# Antibody Fv mutations against a DUF4242 domain-containing protein

The target is a DUF4242 domain-containing protein from *Mycolicibacterium thermoresistibile*.

Target sequence: MRIHTVRLPCYLVEWYRPEFDTDQVGDTVARLDEGVATMCGEGVEVQLLMTLAMPSDETIFGVFAAHREEDVYEVCRRAGVPVERLATALDARIAGRPWTR

Starting Fv, numbered sequentially along each chain: VH: DVQLQESGPSLVKPSQTLSLTCSVTGDSITGNEWSWIRKFPGNRLEYMGYVARRGRTYYNPSLKSRISITRDTSKNQYYLDLNSVTTEDTATYYCANGGLVYWGQGTLVTVSA VL: DIVLTQSPATLSVTPGNSVSLSCRASQSIKKLLHWYQQKSHESPRLLIKYADELESGIPSRFSGSGSGTDFTLSINSVETEDFGMYFCQQSRSVNLTFGGGTKLEIK

A model of the two together, with the target as the first chain:
């Protein structure tokens, strides 16, 4: 029997930010990273894969990998940006390569 | 092994500031999120707020500007200050981690003249 | 704020029988509800997280169910050490809230 690496489901979270400000985007991302690190230190497997800021739409998107959507809700709540809208996504690959940081 | 222990006065007079300390062993204050919760007579539990691993705080709106949660990384402690207390603030106060899995033993604080 | 209403306030049971405790949320909290036990002179103890996930070290006679607004904690074959207070708690909002509690007592 071949053992596969457990593949985590992906989740798309979006936040509407009517006062969109690029400095606030940086703060939001930093708080999400903080929440992920904290949850991981508590033994929860969760990862923030990417964020997209859409100034013209006044929206920030976050893509998470986690075992359950509840873990994503908790990360966002602890970051002070509780989930408003979440969709479960199929695991779509990003061009077959990791993004550079 | 994470352990939390509350300390502070058991009696506070009305209008004073209630100040409590939570001592943490088995983990670093700056590595985690830390909370305060209280239980009133009659078994009502109230979440008071937290301090996140980088120092950002959240406070329950019912406590508004009366509450402050701070840390001292050199002592591996975090603190609760609750200003302008009244007899309505009489409760057992607990410290806990962010996930509310590890709790201190609780300390009863009575607000009385 | 999200209000959690627990019922009944007191539940009397003979050891060996099974019981169910109710928690109702004032708005949908999906599965972001947790159950705690608190015995006299002890701190709250997490039993169930995310409505139905048993916490490590908790006996399997405890189970949880529900989603949205209606949640149930079930104890199959109550044992004498199970008597005490039970609280539900939601983590849907930043302002965490607790239910008013159900006292489980010997009949």
């Amino acid at each position: 029997m071949r053992i596969h690496t457990v593949r985590l489901p992906c989740y798309l979270v979006e936040w509407y930010r009517p006062e969109f400000d690029t400095d606030q985007v940086g703060d939001t991302v930093a708080r999400l990273d903080e929440g992920v690190a904290t949850m991981c230190g508590e033994g929860v497997e969760v990862q923030l894969l990417m964020t997209l800021a859409m100034p013209s739409d006044e929206t920030i998107f976050g893509v998470f990998a986690a075992h359950r959507e509840e873990d994503v809700y908790e990360v966002c709540r602890r970051a002070g940006v509780p989930v408003e809208r979440l969709a479960t996504a199929l695991d779509a690959r990003i061009a077959g390569r990791p993004w550079t940081r | 092994d994470v352990q939390l222990q509350e300390s502070g006065p058991s009696l506070v007079k009305p209008s004073q500031t209630l100040s409590l300390t939570c001592s943490v062993t088995g983990d670093s204050i700056t590595g985690n999120e830390w909370s305060w919760i209280r239980k009133f007579p009659g078994n009502r539990l109230e979440y008071m707020g937290y301090v996140a691993r980088r120092g950002r705080t959240y406070y329950n709106p019912s406590l508004k500007s009366r509450i402050s949660i701070t840390r001292d990384t050199s002592k591996n402690q975090y603190y609760l200050d609750l200003n302008s207390v009244t007899t309505e603030d009489t409760a057992t106060y607990y410290c806990a981690n962010g996930g509310l899995v590890y709790w201190g033993q609780g300390t009863l604080v009575t607000v009385s003249a | 704020d999200i209000v959690l209403t627990q019922s009944p306030a007191t539940l009397s049971v003979t050891p060996g029988n099974s019981v169910s405790l109710s928690c109702r949320a004032s708005q949908s909290i999906k599965k972001l509800l947790h159950w705690y036990q608190q015995k006299s002179h002890e701190s709250p103890r997490l039993l169930i997280k995310y409505a139905d996930e048993l916490e490590s070290g908790i006996p399997s006679r405890f189970s949880g169910s529900g989603s949205g607004t209606d949640f149930t904690l079930s104890i199959n074959s109550v044992e004498t050490e199970d008597f005490g207070m039970y609280f539900c708690q939601q983590s849907r909002s930043v302002n965490l809230t607790f239910g008013g509690g159900t006292k489980l007592e010997i009949k």

All structures and binding outcomes here are computed predictions, and none has been checked by experiment.

## Light-chain Leu32 to Arg

Mutating light-chain Leu32 to Arg makes predicted affinity much lower than in the starting design. The leucine rests against the target's Glu70 and Tyr73, whereas the mutant cannot be placed on the target with confidence. Arginine might seem a natural partner for Glu70, but the site probably values the fit of a compact nonpolar side chain above an opposite charge. The starting design remains the running best.

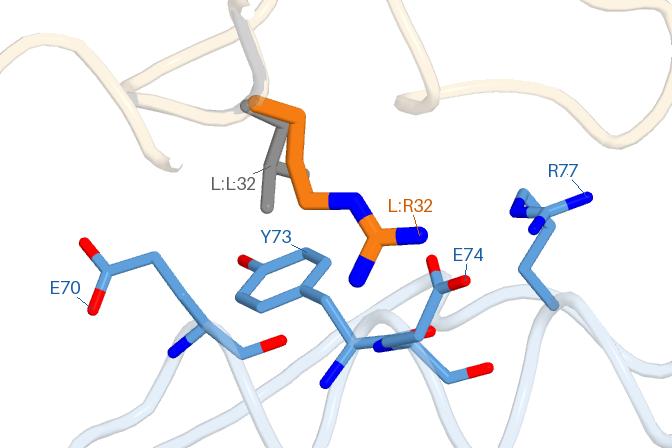
Light-chain Leu32 (gray) to Arg (orange), overlaid on the earlier design's pose, with target Glu70, Tyr73, Glu74 and Arg77 in blue. Here and below, any dashes link polar atoms that lie close in one sampled model; the text follows the consensus of the predictions, so the two can differ.

## Light-chain Leu32 to Tyr

With light-chain Leu32 changed to Tyr, the modelled interaction gets far weaker. No reliable pose emerges to show what replaces leucine's contacts with target Glu70 and Tyr73. An aromatic ring could in principle pack against Tyr73, but tyrosine is longer and more rigid than leucine and may not fit the space. Leu32 stays.

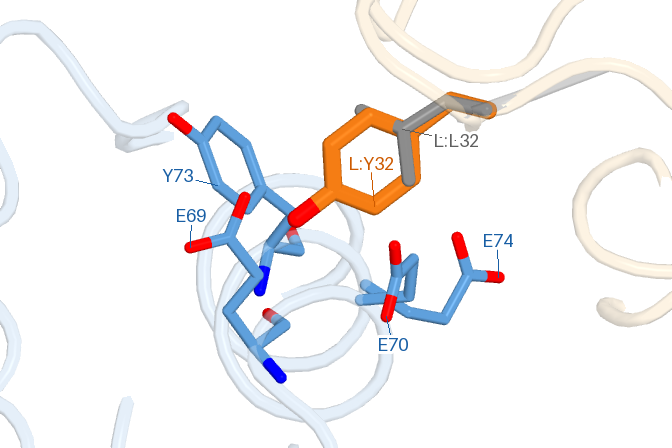
Light-chain Leu32 to Tyr, overlaid on the earlier design's pose, with target Glu69, Glu70, Tyr73 and Glu74.

## Heavy-chain Glu33 to Asp

Heavy-chain Glu33 to Asp is predicted to improve binding. In CDR-H1, the glutamate only lies against target Arg78, while the aspartate forms a salt bridge with it. Next door, heavy-chain Asn32 gains hydrogen bonds to target Glu42 and Arg78.

The charge is unchanged, so the gain probably comes from geometry: a side chain shorter by one methylene appears to put its carboxylate where the arginine can pair with it. This mutant becomes the running best.

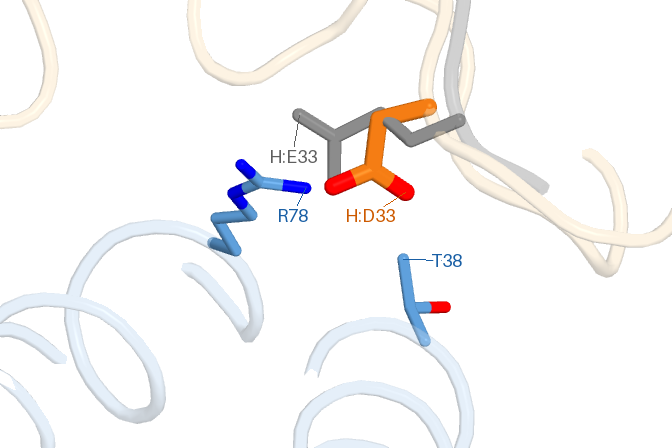
Heavy-chain Glu33 to Asp, with target Thr38 and Arg78.

## Light-chain Tyr50 to Asn

The light-chain Tyr50 to Asn mutant underperforms the running best in silico. The CDR-L2 tyrosine lies across target Arg68 and Glu70, and asparagine keeps only the Glu70 contact. Farther away, hydrogen bonds disappear between heavy-chain Asn32 and target Arg78, and between heavy-chain Arg53 and the backbone of target Ala37. The broad ring may both cover this patch and help set the angle of the whole Fv, and it is retained.

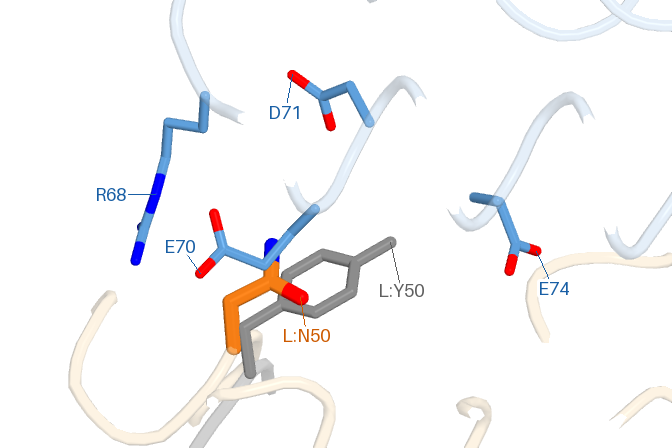
Light-chain Tyr50 to Asn, with target Arg68, Glu70, Asp71 and Glu74.

## Heavy-chain Gly99 to Glu

The predicted effect of heavy-chain Gly99 to Glu is strongly negative. This CDR-H3 glycine only grazes target Arg78, and the mutant has no dependable bound arrangement. Although glutamate could pair with an arginine, it adds considerable bulk and brings negative charge near target Glu42 and Glu74. Crowding, repulsion or both may be responsible, and the mutation is dropped.

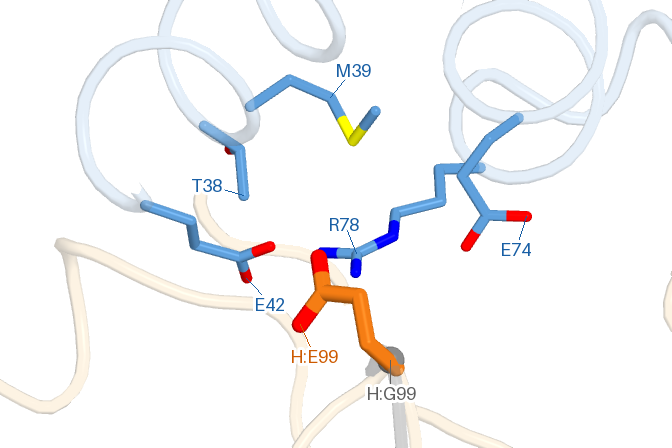
Heavy-chain Gly99 to Glu, superimposed on the earlier design's pose, with target Thr38, Met39, Glu42, Glu74 and Arg78.

## Light-chain Leu96 to Glu

Changing light-chain Leu96 to Glu is predicted to impair binding severely. The CDR-L3 leucine sits against target Arg77, but with glutamate the placement of the Fv becomes uncertain. Arginine offers a hydrocarbon stem and a flat face as well as a charge, and leucine may be using those surfaces. A carboxylate there could lose more by shedding water than it gains from attraction. Leu96 is kept.

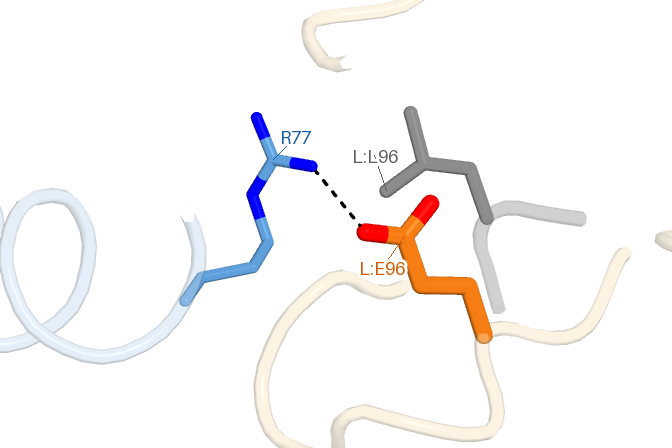
Light-chain Leu96 to Glu, with target Arg77.

## Heavy-chain Arg54 to Leu

Heavy-chain Arg54 to Leu leaves predicted affinity about the same. Either residue at this CDR-H2 position contacts target Glu34 and hydrogen-bonds to it through the binder's backbone. That bond needs no particular side chain, and arginine's charge seems to add little despite the nearby acid. The running best is unchanged.

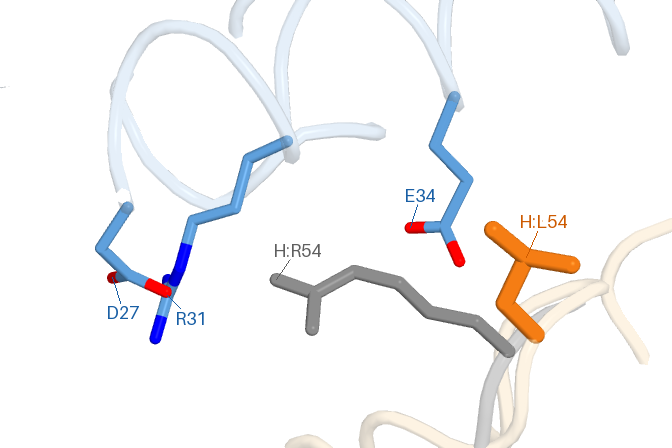
Heavy-chain Arg54 to Leu, with target Asp27, Arg31 and Glu34.

## Heavy-chain Gly31 to Ala

The heavy-chain Gly31 to Ala mutant performs on a par with the running best in silico. Glycine and alanine alike make only glancing contact with target Thr38. This part of CDR-H1 appears to lie at the rim of the interface, where an added methyl group has little to fill or disturb. The mutation is not carried forward.

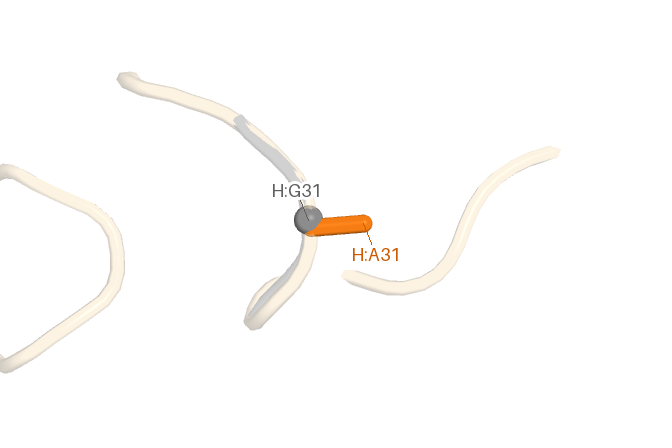
Heavy-chain Gly31 to Ala, with no target residue near enough to be drawn.

## Heavy-chain Arg54 to Tyr

Predicted affinity is lower when heavy-chain Arg54 is changed to Tyr. Like arginine, tyrosine lies against target Glu34 and keeps the backbone hydrogen bond to it, so the contacts do not explain the loss. Since leucine is tolerated, one possibility is that a large, rigid ring sits awkwardly in this loop. The running best keeps its arginine.

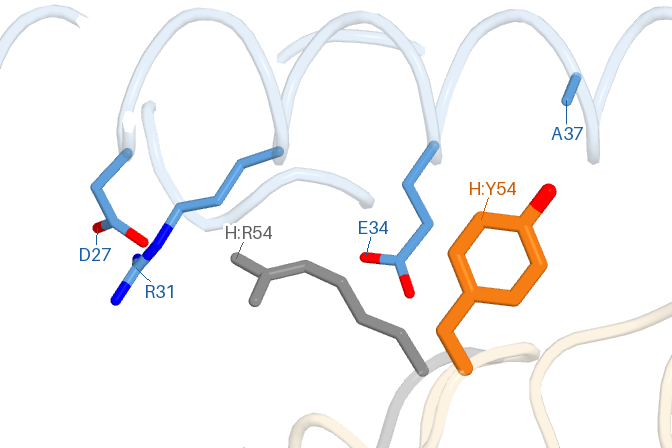
Heavy-chain Arg54 to Tyr, with target Asp27, Arg31, Glu34 and Ala37.

## Heavy-chain Tyr50 to Lys

Mutating heavy-chain Tyr50 to Lys makes the modelled interaction much weaker. This CDR-H2 tyrosine hydrogen-bonds to the backbone of target Arg78, and the lysine mutant yields no trustworthy complex. The mutation removes the hydroxyl and the ring while bringing positive charge toward target Arg77 and Arg78. Lost aromatic shape and charge repulsion are both plausible causes, so the result cannot be assigned to either. Tyr50 stays.

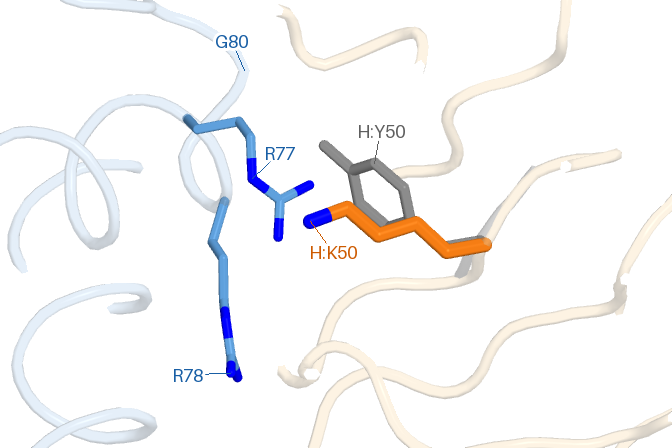
Heavy-chain Tyr50 to Lys, overlaid on the earlier design's pose, with target Arg77, Arg78 and Gly80.

## Heavy-chain Tyr50 to Phe

For heavy-chain Tyr50 to Phe, the predicted effect is roughly neutral. Phenylalanine cannot hydrogen-bond to the backbone of target Arg78, and instead leans against that residue. Heavy-chain Asn32 also loses its hydrogen bonds to target Glu42 and Arg78.

Set beside the lysine result, this suggests that the ring matters more than the hydroxyl. It also hints that the earlier gain from heavy-chain Asp33 owes more to the salt bridge than to the Asn32 bonds. Phenylalanine is not adopted.

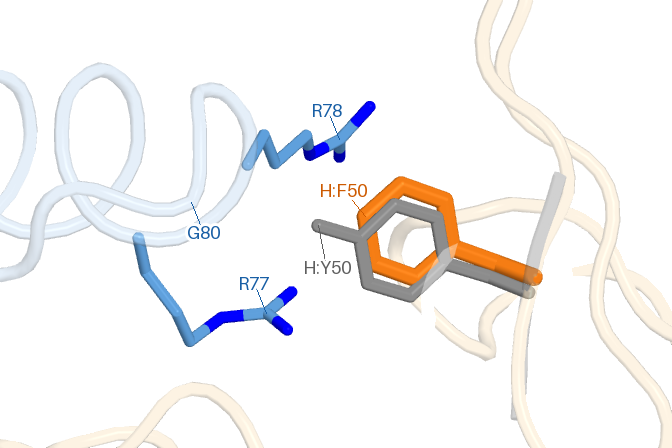
Heavy-chain Tyr50 to Phe, with target Arg77, Arg78 and Gly80.

## Light-chain Leu32 to Gly

Light-chain Leu32 to Gly underperforms by a wide margin in silico. Glycine removes the side chain that meets target Glu70 and Tyr73, and no convincing binding mode remains. It probably leaves a gap and may loosen CDR-L1. With arginine and tyrosine also strongly disfavored, the site seems to call for a nonpolar group of about leucine's size, and leucine remains.

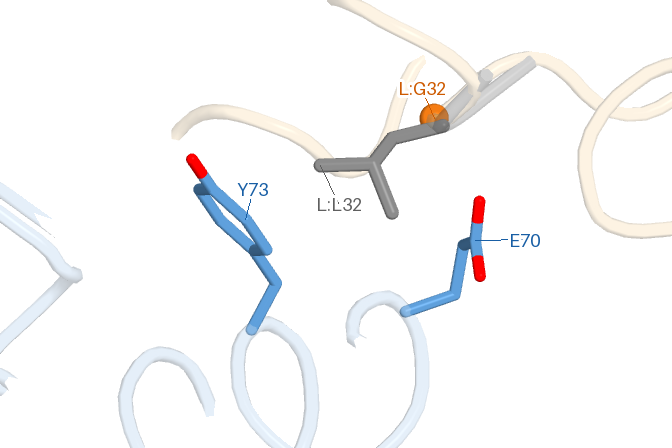
Light-chain Leu32 to Gly, superimposed on the earlier design's pose, with target Glu70 and Tyr73.

## Heavy-chain Asp33 to Leu

With heavy-chain Asp33 changed to Leu, predicted affinity is far lower. Leucine cannot form aspartate's salt bridge with target Arg78, and the mutant's position on the target is unresolved. The two side chains branch in the same way, so the loss points to the charge and polarity of the carboxylate more than to shape. Asp33 is retained.

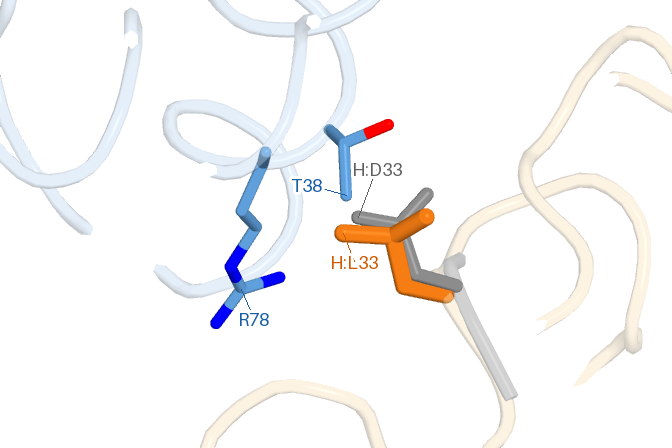
Heavy-chain Asp33 to Leu, overlaid on the earlier design's pose, with target Thr38 and Arg78.

## Heavy-chain Arg54 to Gly

Heavy-chain Arg54 to Gly makes the modelled interaction stronger. The packing and backbone hydrogen bond with target Glu34 give way to a faint contact, and heavy-chain Arg53 loses its hydrogen bond to the backbone of target Ala37. These losses do not account for the gain.

Glycine can adopt backbone angles that are costly for other residues, so it may relax the CDR-H2 turn. That would fit leucine being neutral and the bulky tyrosine being unfavorable. Gly54 joins Asp33 in the heavy chain of the running best.

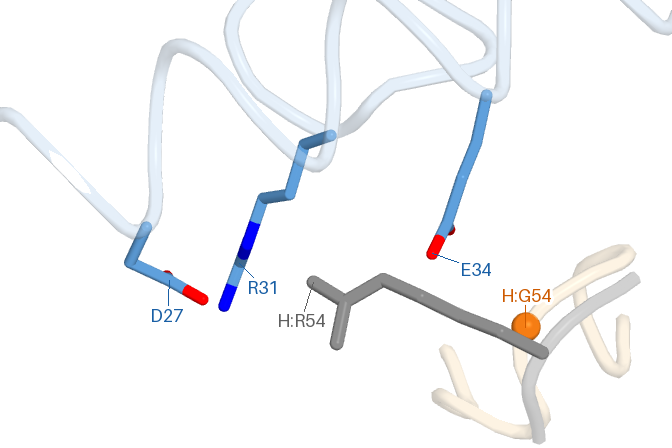
Heavy-chain Arg54 to Gly, with target Asp27, Arg31 and Glu34.

## Heavy-chain Ala52 to Thr

The heavy-chain Ala52 to Thr mutant outperforms the running best in silico. Alanine has no consistent contact with the target, and threonine just brushes target Glu34 and Arg78. The clearer changes are nearby: heavy-chain Tyr50 now packs against target Arg78, and heavy-chain Tyr58 gains a hydrogen bond to the backbone of target Ala79. The branched threonine may act mostly indirectly, bracing CDR-H2 so that these tyrosines sit better. The mutation is carried forward.

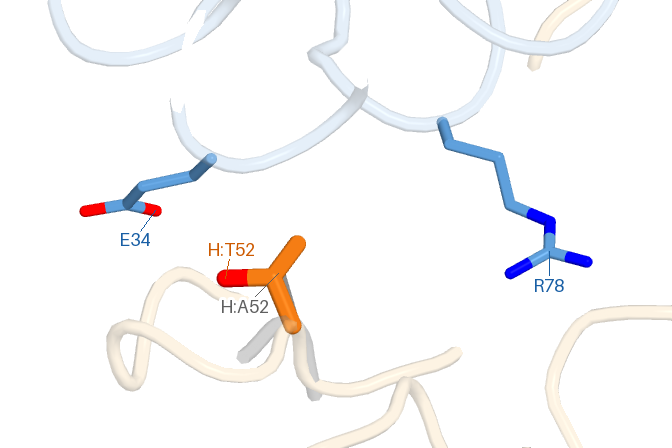
Heavy-chain Ala52 to Thr, with target Glu34 and Arg78.

## Heavy-chain Gly99 to Ala

Heavy-chain Gly99 to Ala is predicted to leave binding essentially unchanged. Alanine keeps glycine's marginal contact with target Arg78 and adds an equally light one with target Glu42. There seems to be room for a methyl group, which suggests that glutamate's penalty comes from its length or charge and that glycine itself is not required. The running best keeps Gly99.

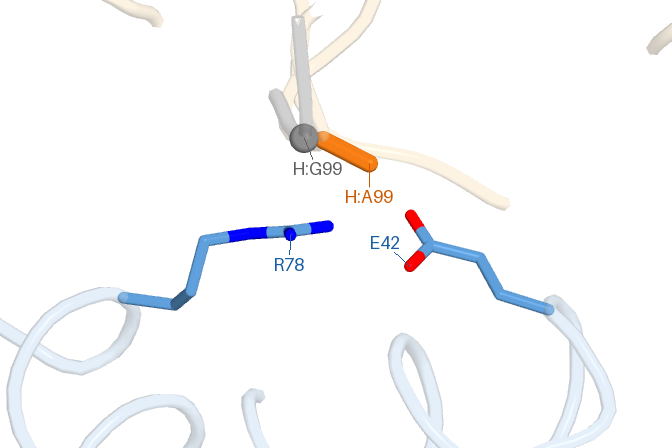
Heavy-chain Gly99 to Ala, with target Glu42 and Arg78.

## The final design

The best design overall carries three heavy-chain mutations: Glu33 to Asp, Ala52 to Thr and Arg54 to Gly. Its predicted affinity is far higher than that of the starting design, and its interface is modelled with confidence.

Final sequence: VH: DVQLQESGPSLVKPSQTLSLTCSVTGDSITGNDWSWIRKFPGNRLEYMGYVTRGGRTYYNPSLKSRISITRDTSKNQYYLDLNSVTTEDTATYYCANGGLVYWGQGTLVTVSA VL: DIVLTQSPATLSVTPGNSVSLSCRASQSIKKLLHWYQQKSHESPRLLIKYADELESGIPSRFSGSGSGTDFTLSINSVETEDFGMYFCQQSRSVNLTFGGGTKLEIK

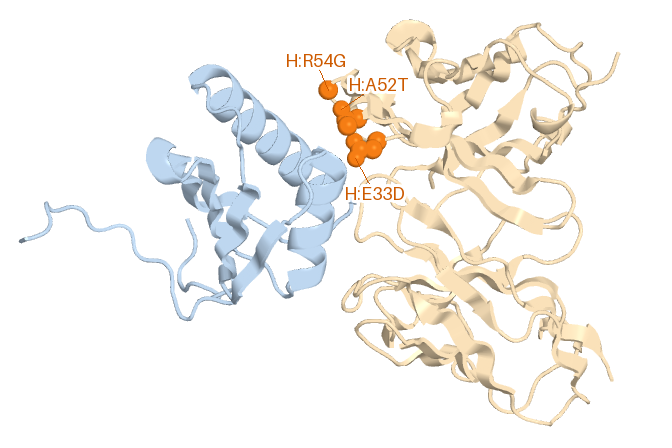
The whole final complex, with the target in pale blue, the binder in pale orange and the side chains that differ from the start as orange spheres.

## What this target wants from a binder

The predictions favor a heavy chain organized around target Arg78, with a short acid at position 33 to pair with it and an aromatic ring at position 50 to pack against it. They also favor heavy-chain Thr52 and Gly54, probably for their effect on loop shape, and a small residue at heavy-chain position 99. In the light chain, they favor medium-sized nonpolar side chains at position 32, against target Glu70 and Tyr73, and at position 96, against target Arg77. Light-chain Tyr50 supplies a broad ring across target Arg68 and Glu70.

Other modelled contacts are untested by mutation. Heavy-chain Arg53 lies along target Glu34, Ala37 and Thr38, heavy-chain Arg56 forms salt bridges with target Asp27 and Glu34, and heavy-chain Tyr58 hydrogen-bonds to target Arg31 and the Ala79 backbone. Light-chain Lys30 and Glu53 pair with target Glu69 and Arg68, respectively. Light-chain Arg92 meets target Tyr73 and the Val83 backbone, while light-chain Val94 covers target Gly80 and Pro82.

The predictions argue against trading either light-chain leucine for a charge, even one that looks complementary, and against much larger or smaller residues at light-chain position 32 or asparagine at light-chain position 50. In the heavy chain, they disfavor leucine at 33, lysine at 50, tyrosine at 54 and glutamate at 99. Although this target surface is highly charged, an opposite charge appears to help only where the side chain also fits.